# Refining a minibinder against hemolysin XhlA

The binder covered two helical stretches of hemolysin XhlA from Bacillaceae, a largely hydrophobic surface broken by a few acidic and polar side chains. A 94-residue minibinder, it met this surface mainly through its second and fourth helices.

Target sequence: MINIDVLEEKVKRLEEDMDKIKKEVSMLLIKKETMIYKLDQIQKQLDEIQTSVNRDSGWRGFLIDFIKAAAQIAALVAAGKFIF

Starting binder: SELEELMKQFREEIKNSKNPEKLEMLFAVRSLKIFISQLKEAVENGSIEEMIKTVEEYIEFLKEFRKLAKNKEIVDRLIEPLEKLLEVFKKKAS

The predicted pose of the binder on its target:
């Protein structure tokens, strides 16, 4: 004989657990998309640096741009700690 | 691998380069573009093992590149954050 009150509590607990899992999955997807977005930004910055170096116009100033790219890699470390 | 082919090209071109500082910068930028593309693919796949392998292989490339580069400081500025990134990935994988 199943107790209806006990079953209702178990169902409510399962619903709460499912809601928590949905929120955790949503957060993981946001973290993954954040890392991909940062990698895309670095790719665009590198394309600009490459174009400038190929033109040989003020390429020694690329140390500043290259330091910016290295700093973006350090930002990946921060994102890695957040995501993983 | 793309990085192995790039290193072969760099070794060949640096021997006779009239502007080695420019050549070193060009190859550093090209190598970083390859790494970022490979890391993006590993993240898209959701594979922490692929992410670790990608970072390890690029650090190995940079160490070999450093041996040939006159400006070792520019290479060291890449290696340091990558080693920290590798530590983060390895802790999450364990």
């Amino acid at each position: 004989m199943i107790n209806i009150d006990v079953l209702e509590e178990k169902v409510k607990r399962l619903e709460e657990d499912m809601d928590k899992i949905k929120k955790e999955v949503s957060m993981l997807l946001i973290k993954k998309e954040t890392m991909i977005y940062k990698l895309d930004q670095i790719q665009k910055q590198l394309d600009e640096i490459q174009t400038s170096v190929n033109r040989d116009s003020g390429w020694r100033g690329f140390l500043i741009d290259f330091i910016k790219a290295a700093a973006q890699i350090a930002a990946l470390v921060a994102a890695g700690k957040f995501i993983f | 691998s793309e990085l192995e082919e790039l290193m072969k090209q760099f070794r060949e071109e640096i021997k006779n380069s009239k502007n080695p500082e420019k050549l070193e910068m060009l190859f550093a930028v090209r190598s970083l573009k390859i790494f970022i593309s490979q890391l993006k693919e590993a993240v898209e796949n959701g594979s922490i093992e692929e992410m670790i392998k990608t970072v390890e292989e690029y650090i190995e490339f940079l160490k070999e590149f450093r041996k040939l580069a006159k400006n070792k400081e520019i290479v060291d500025r890449l290696i340091e954050p990558l080693e920290k990134l590798l530590e983060v990935f390895k802790k999450k994988a364990s």

All structures and effects on binding were computed rather than measured. Each trial altered the working design, meaning the best binder found up to that point.

## Trial 1: I48L

Binder Ile48, in helix 3, had no lasting contact with the target. The prediction was that I48L would probably leave binding untouched. Leucine made no lasting contact either, which may explain the tie, and Ile48 stayed.

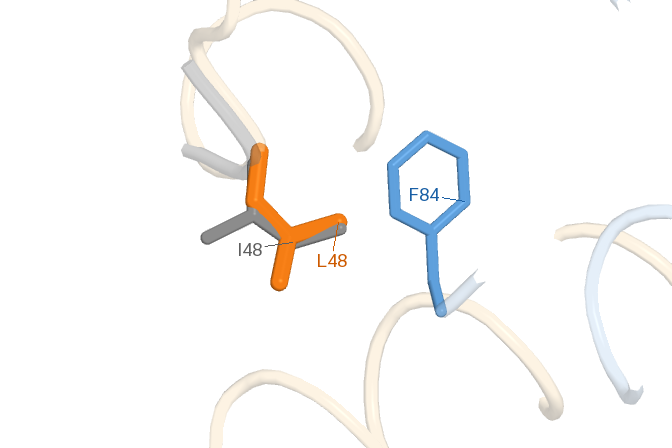
I48L near target Phe84, with the old side chain gray, the new one orange and the target blue. Dashes in these pictures mark polar contacts in a single prediction; a bond that most other predictions lack is treated as absent in the text.

## Trial 2: K40Q

Binder Lys40, in helix 2, formed a salt bridge with target Asp40. The K40Q form was predicted to perform worse than the working design. It could not be placed reliably on the target, but losing the charge pair was a plausible cause. Lysine was retained.

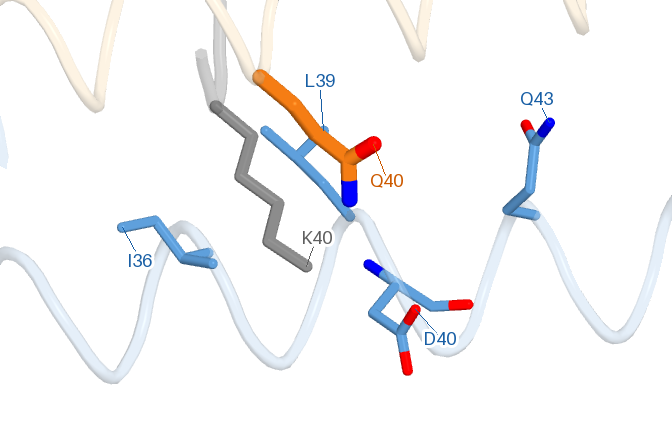
K40Q with target Ile36, Leu39, Asp40 and Gln43.

## Trial 3: P81T

Binder Pro81, in helix 4, rested against target Ile73 and Ala74. The P81T variant tied with the working design on predicted affinity. Threonine touched the same pair, suggesting that another small residue could serve here, but proline remained.

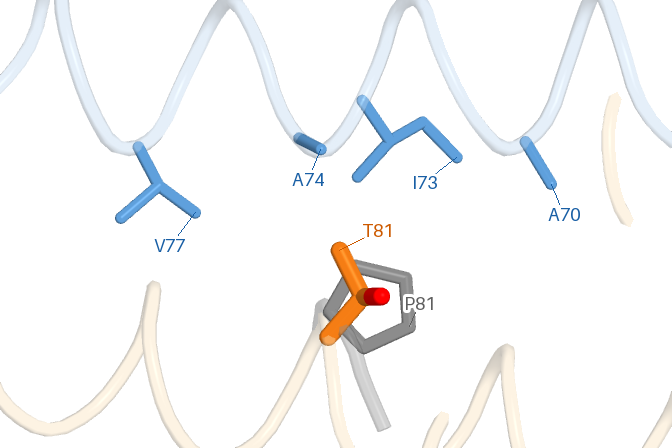
P81T with target Ala70, Ile73, Ala74 and Val77.

## Trial 4: K33R

In helix 2, binder Lys33 lay against target Leu46 and Gln50, hydrogen bonding to the latter and forming a salt bridge with Asp47. The computed verdict on K33R was unchanged binding. Arginine, also long and positive, reproduced these interactions with no apparent advantage and was not adopted.

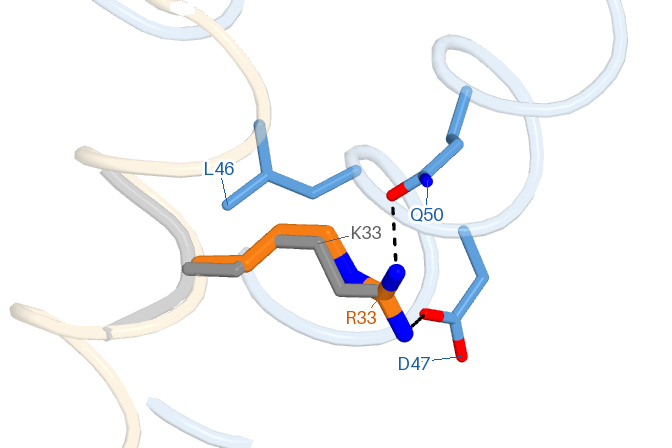
K33R with target Leu46, Asp47 and Gln50.

## Trial 5: L32A and L85I

Binder Leu32, in helix 2, bridged target Leu46 and Ile73, while Leu85, in helix 4, met target Leu76 and Val77. The binder bearing L32A and L85I was expected to stick less well than the working design and was discarded. No dependable structure emerged. Alanine may have left a cavity, or the β-branched isoleucine may have fitted poorly; neither was tested alone.

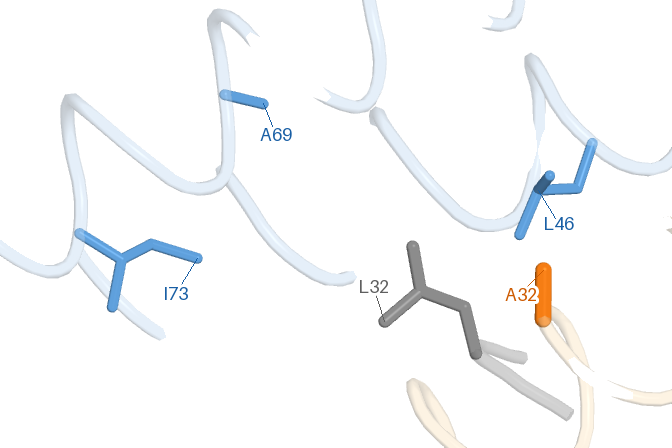
L32A with target Leu46, Ala69 and Ile73.

## Trial 6: I36T and K92R

Binder Ile36, in helix 2, touched target Leu39, Ile42 and Gln43. In helix 4, Lys92 leaned on target Phe84 and hydrogen bonded to its backbone. Modelling indicated that I36T with K92R would probably improve binding, and both were carried forward.

The smaller Thr36 kept target Leu39 and Gln43, and Arg92 lay against target Lys81. Binder Leu32 gained target Phe66 and Ala70, while binder Pro81 and Leu82 lost target Ile73. The helices may have settled more favorably, but neither change could be credited separately.

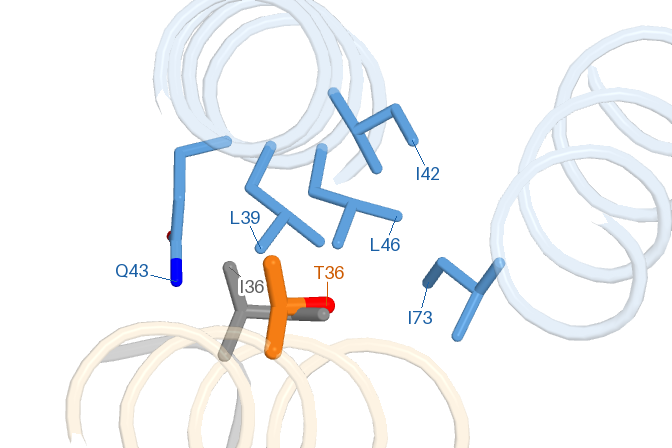
I36T with target Leu39, Ile42 and Gln43.

## Trial 7: F89Y

Binder Phe89, in helix 4, contacted target Val77 and Lys81. The F89Y form was predicted to outperform the working design and replaced it. Tyrosine kept both contacts, added target Gly80 and Phe84, and hydrogen bonded to the backbone of Val77 and Lys81. Its hydroxyl probably anchored the ring at the end of the target helix.

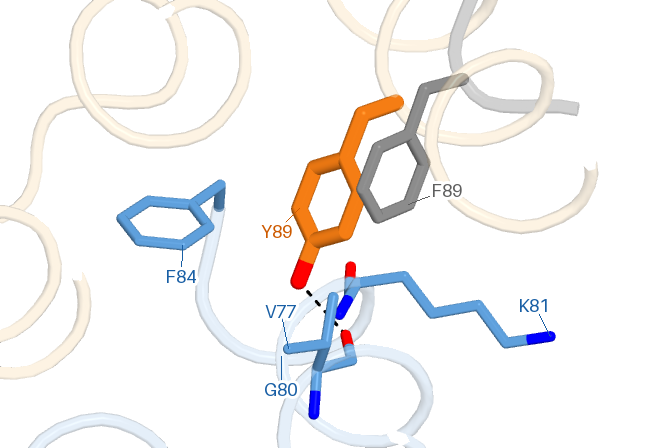
F89Y with target Val77, Gly80, Lys81 and Phe84.

## Trial 8: P81F

Binder Pro81 now lacked a consistent partner on the target. Against the working design, the P81F variant tied on computed affinity and was set aside. Phenylalanine reached target Ala74, but binder Glu21 lost a salt bridge with target Arg60, so gains and losses may have cancelled.

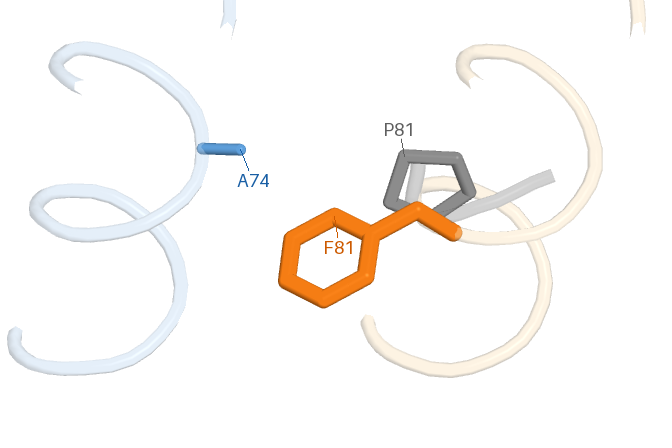
P81F with target Ala74.

## Trial 9: L39M and E44Q

In helix 2, binder Leu39 touched target Val77, while binder Glu44 met target Ile36 and made a backbone hydrogen bond with Lys32. The predicted verdict on L39M with E44Q was greatly reduced binding, and the pair was rejected.

Both new residues kept those contacts, although binder Val43, Ile48 and Tyr89 lost target Lys32, Phe84 and Gly80, respectively. These modest shifts neither explained so large a drop nor showed which change caused it.

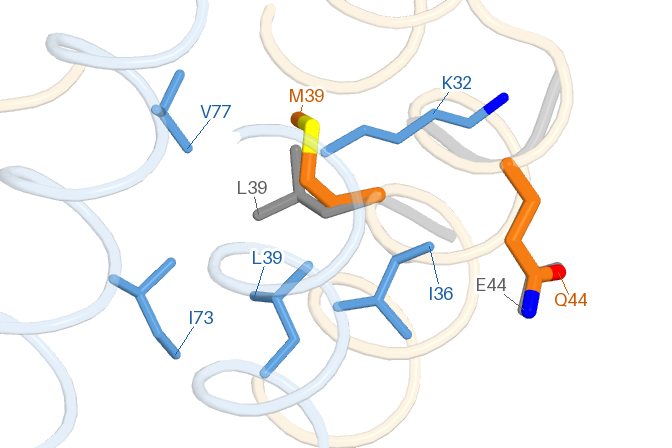
L39M and E44Q with target Lys32, Ile36 and Val77.

## Trial 10: R77Y

Binder Arg77, in helix 4, only grazed target Ile67. The binder bearing R77Y was expected to stick better and became the working design. Tyrosine settled against Ile67, its ring probably suiting that hydrophobic side chain better than a charged group did. Binder Asn19, Glu21 and Lys22 also gained hydrogen bonds to the target.

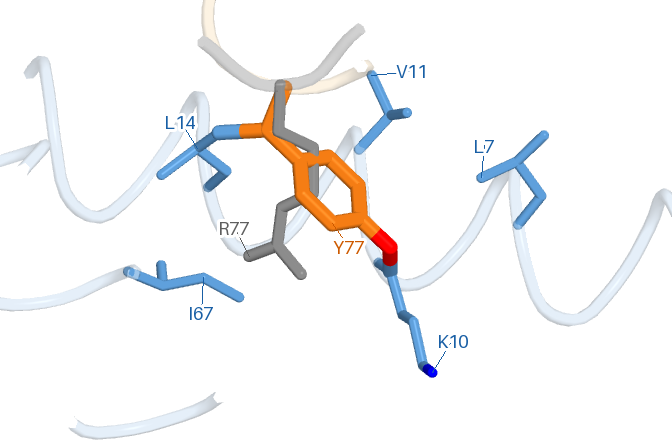
R77Y with target Leu7, Lys10, Val11, Leu14 and Ile67, the old binder overlaid on the new pose.

## Trial 11: Y89F

Binder Tyr89 lay among target Val77, Gly80, Lys81 and Phe84, hydrogen bonded to the backbone there. Calculation suggested that Y89F would severely compromise binding, so tyrosine stayed. Phenylalanine met target Met35 instead, and the hydrogen bonds gained in trial 10 disappeared. Since only a hydroxyl had been removed, this supported its role as an anchor.

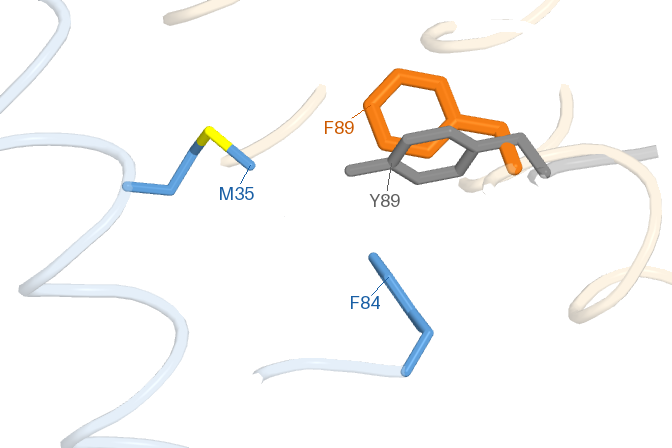
Y89F with target Met35 and Phe84, the old binder overlaid on the new pose.

## Trial 12: L82E

Binder Leu82, in helix 4, no longer touched the target consistently. The L82E form was predicted to perform better than the working design and was kept. Glutamate merely brushed target Ala74 and Val77. Binder Lys22, Ile74 and Pro81 gained packing while the hydrogen bonds from trial 10 were lost, so the contacts offered no clear explanation.

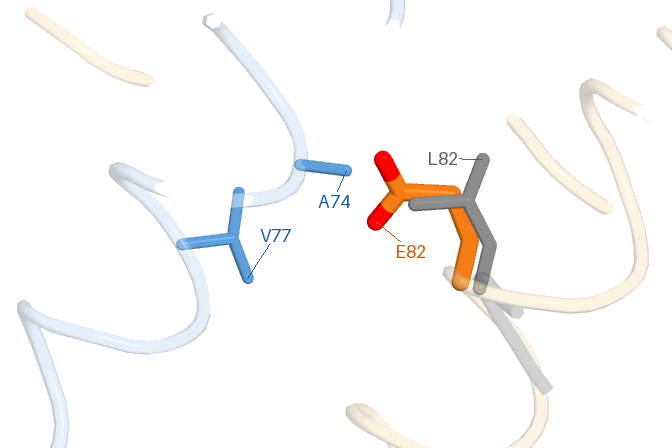
L82E with target Ala74 and Val77.

## Trial 13: P81F

Binder Pro81 once again rested on target Ala74. This time the P81F variant lost to the working design on predicted affinity and was dropped. The ring met target Met18 and Ala71, and binder Leu85 and Tyr89 lost some packing. With Tyr77 and Glu82 now in the binder, the bulk tolerated in trial 8 apparently disturbed the fit.

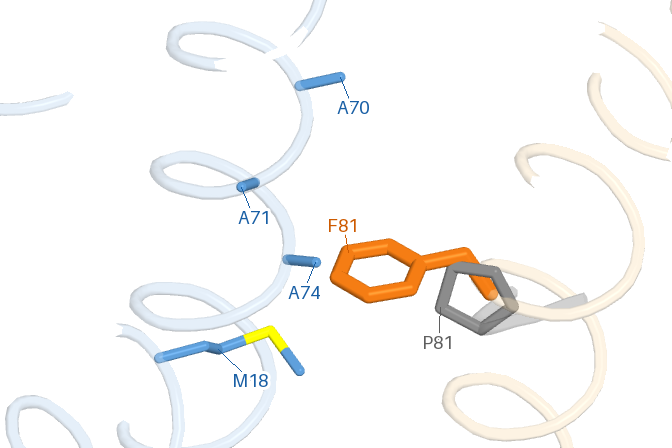
P81F with target Met18, Ala70, Ala71 and Ala74, the old binder overlaid on the new pose.

## Trial 14: L68E

Binder Leu68, in helix 3, lay away from the target. The computed verdict on L68E was reduced binding, and leucine was retained. Glutamate also stayed clear, yet binder Val29, Leu32 and Pro81 lost some target contact. The added charge may have unsettled the binder's own helix packing.

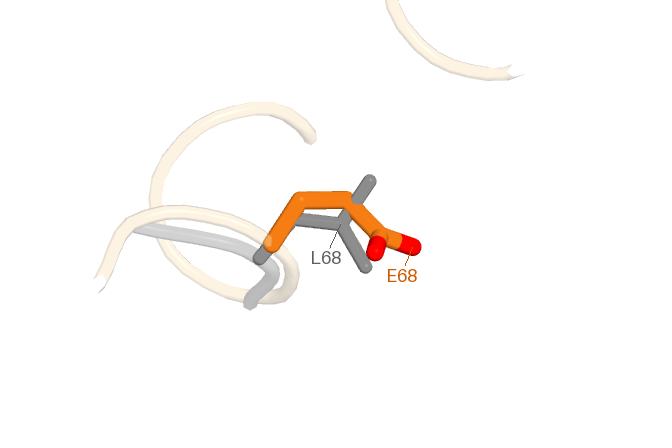
L68E, with no target residue near enough to draw.

## Trial 15: E82Y

Binder Glu82 skimmed target Ala74 and Val77. The binder bearing E82Y was expected to stick about as well as the working design, so glutamate remained. Tyrosine packed against both residues and hydrogen bonded to the Ala74 backbone. The tie suggested that negative charge was not essential here, and that extra contacts need not help.

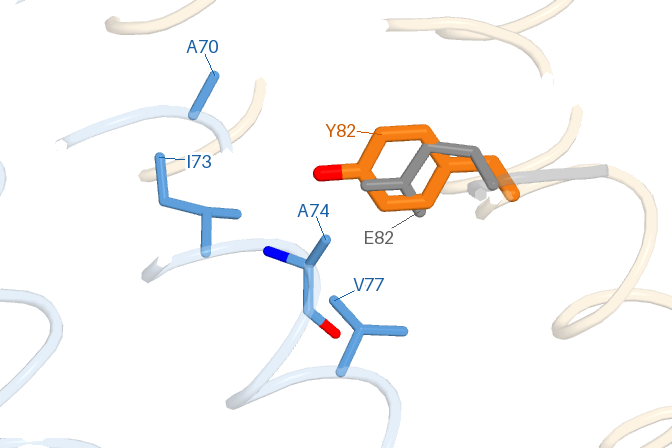
E82Y with target Ala70, Ile73, Ala74 and Val77.

## Trial 16: K40R

Binder Lys40 lay against target Ile36 and paired with Asp40. By prediction, K40R would probably leave binding as it was, and it was not adopted. Arginine preserved the salt bridge and also reached target Leu39. Taken with K40Q, this implied that positive charge mattered more than exact shape.

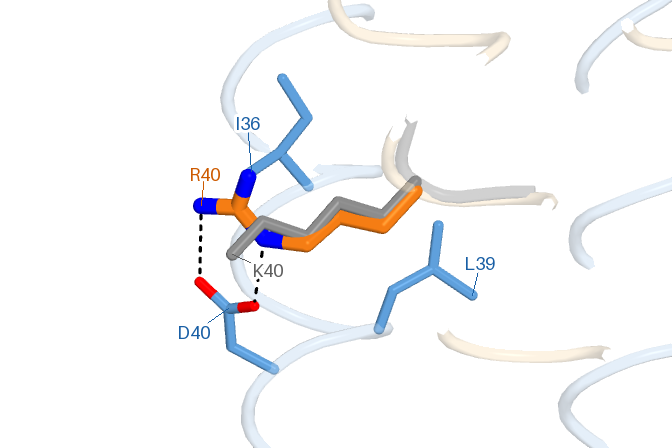
K40R with target Ile36, Leu39 and Asp40.

## What the target wants from a binder

The best design came from trial 12 and carried I36T, R77Y, L82E, F89Y and K92R. It was predicted to bind far better than the starting binder.

Final binder: SELEELMKQFREEIKNSKNPEKLEMLFAVRSLKIFTSQLKEAVENGSIEEMIKTVEEYIEFLKEFRKLAKNKEIVDYLIEPEEKLLEVYKKRAS

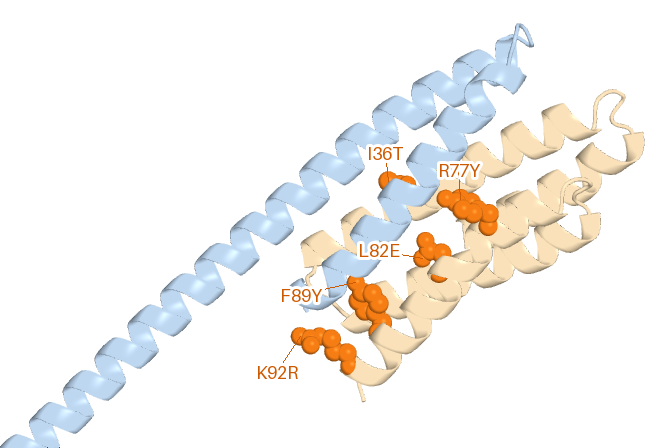
The final complex, with the target pale blue, the binder pale orange and side chains that differ from the start as orange spheres.

Along helix 2, the predictions favored a hydrophobic face, with binder Met25, Val29 and Leu32 gathered around target Phe66. They also favored lysine or arginine at binder positions 33 and 40, opposite target Asp47 and Asp40.

Along helix 4, the clearest preference was for tyrosine at binder position 89, where it could both pack and hydrogen bond to the target backbone. Also favored were tyrosine at 77 against target Ile67, a small residue at 81, and glutamate or tyrosine at 82. Binder Thr36 and Arg92 were supported only as a pair.

The predictions argued against neutralizing binder position 40, removing the hydroxyl at 89, placing glutamate at 68, or adding bulk at 81 once its neighbors had changed. They likewise disfavored L32A with L85I and, more strongly, L39M with E44Q.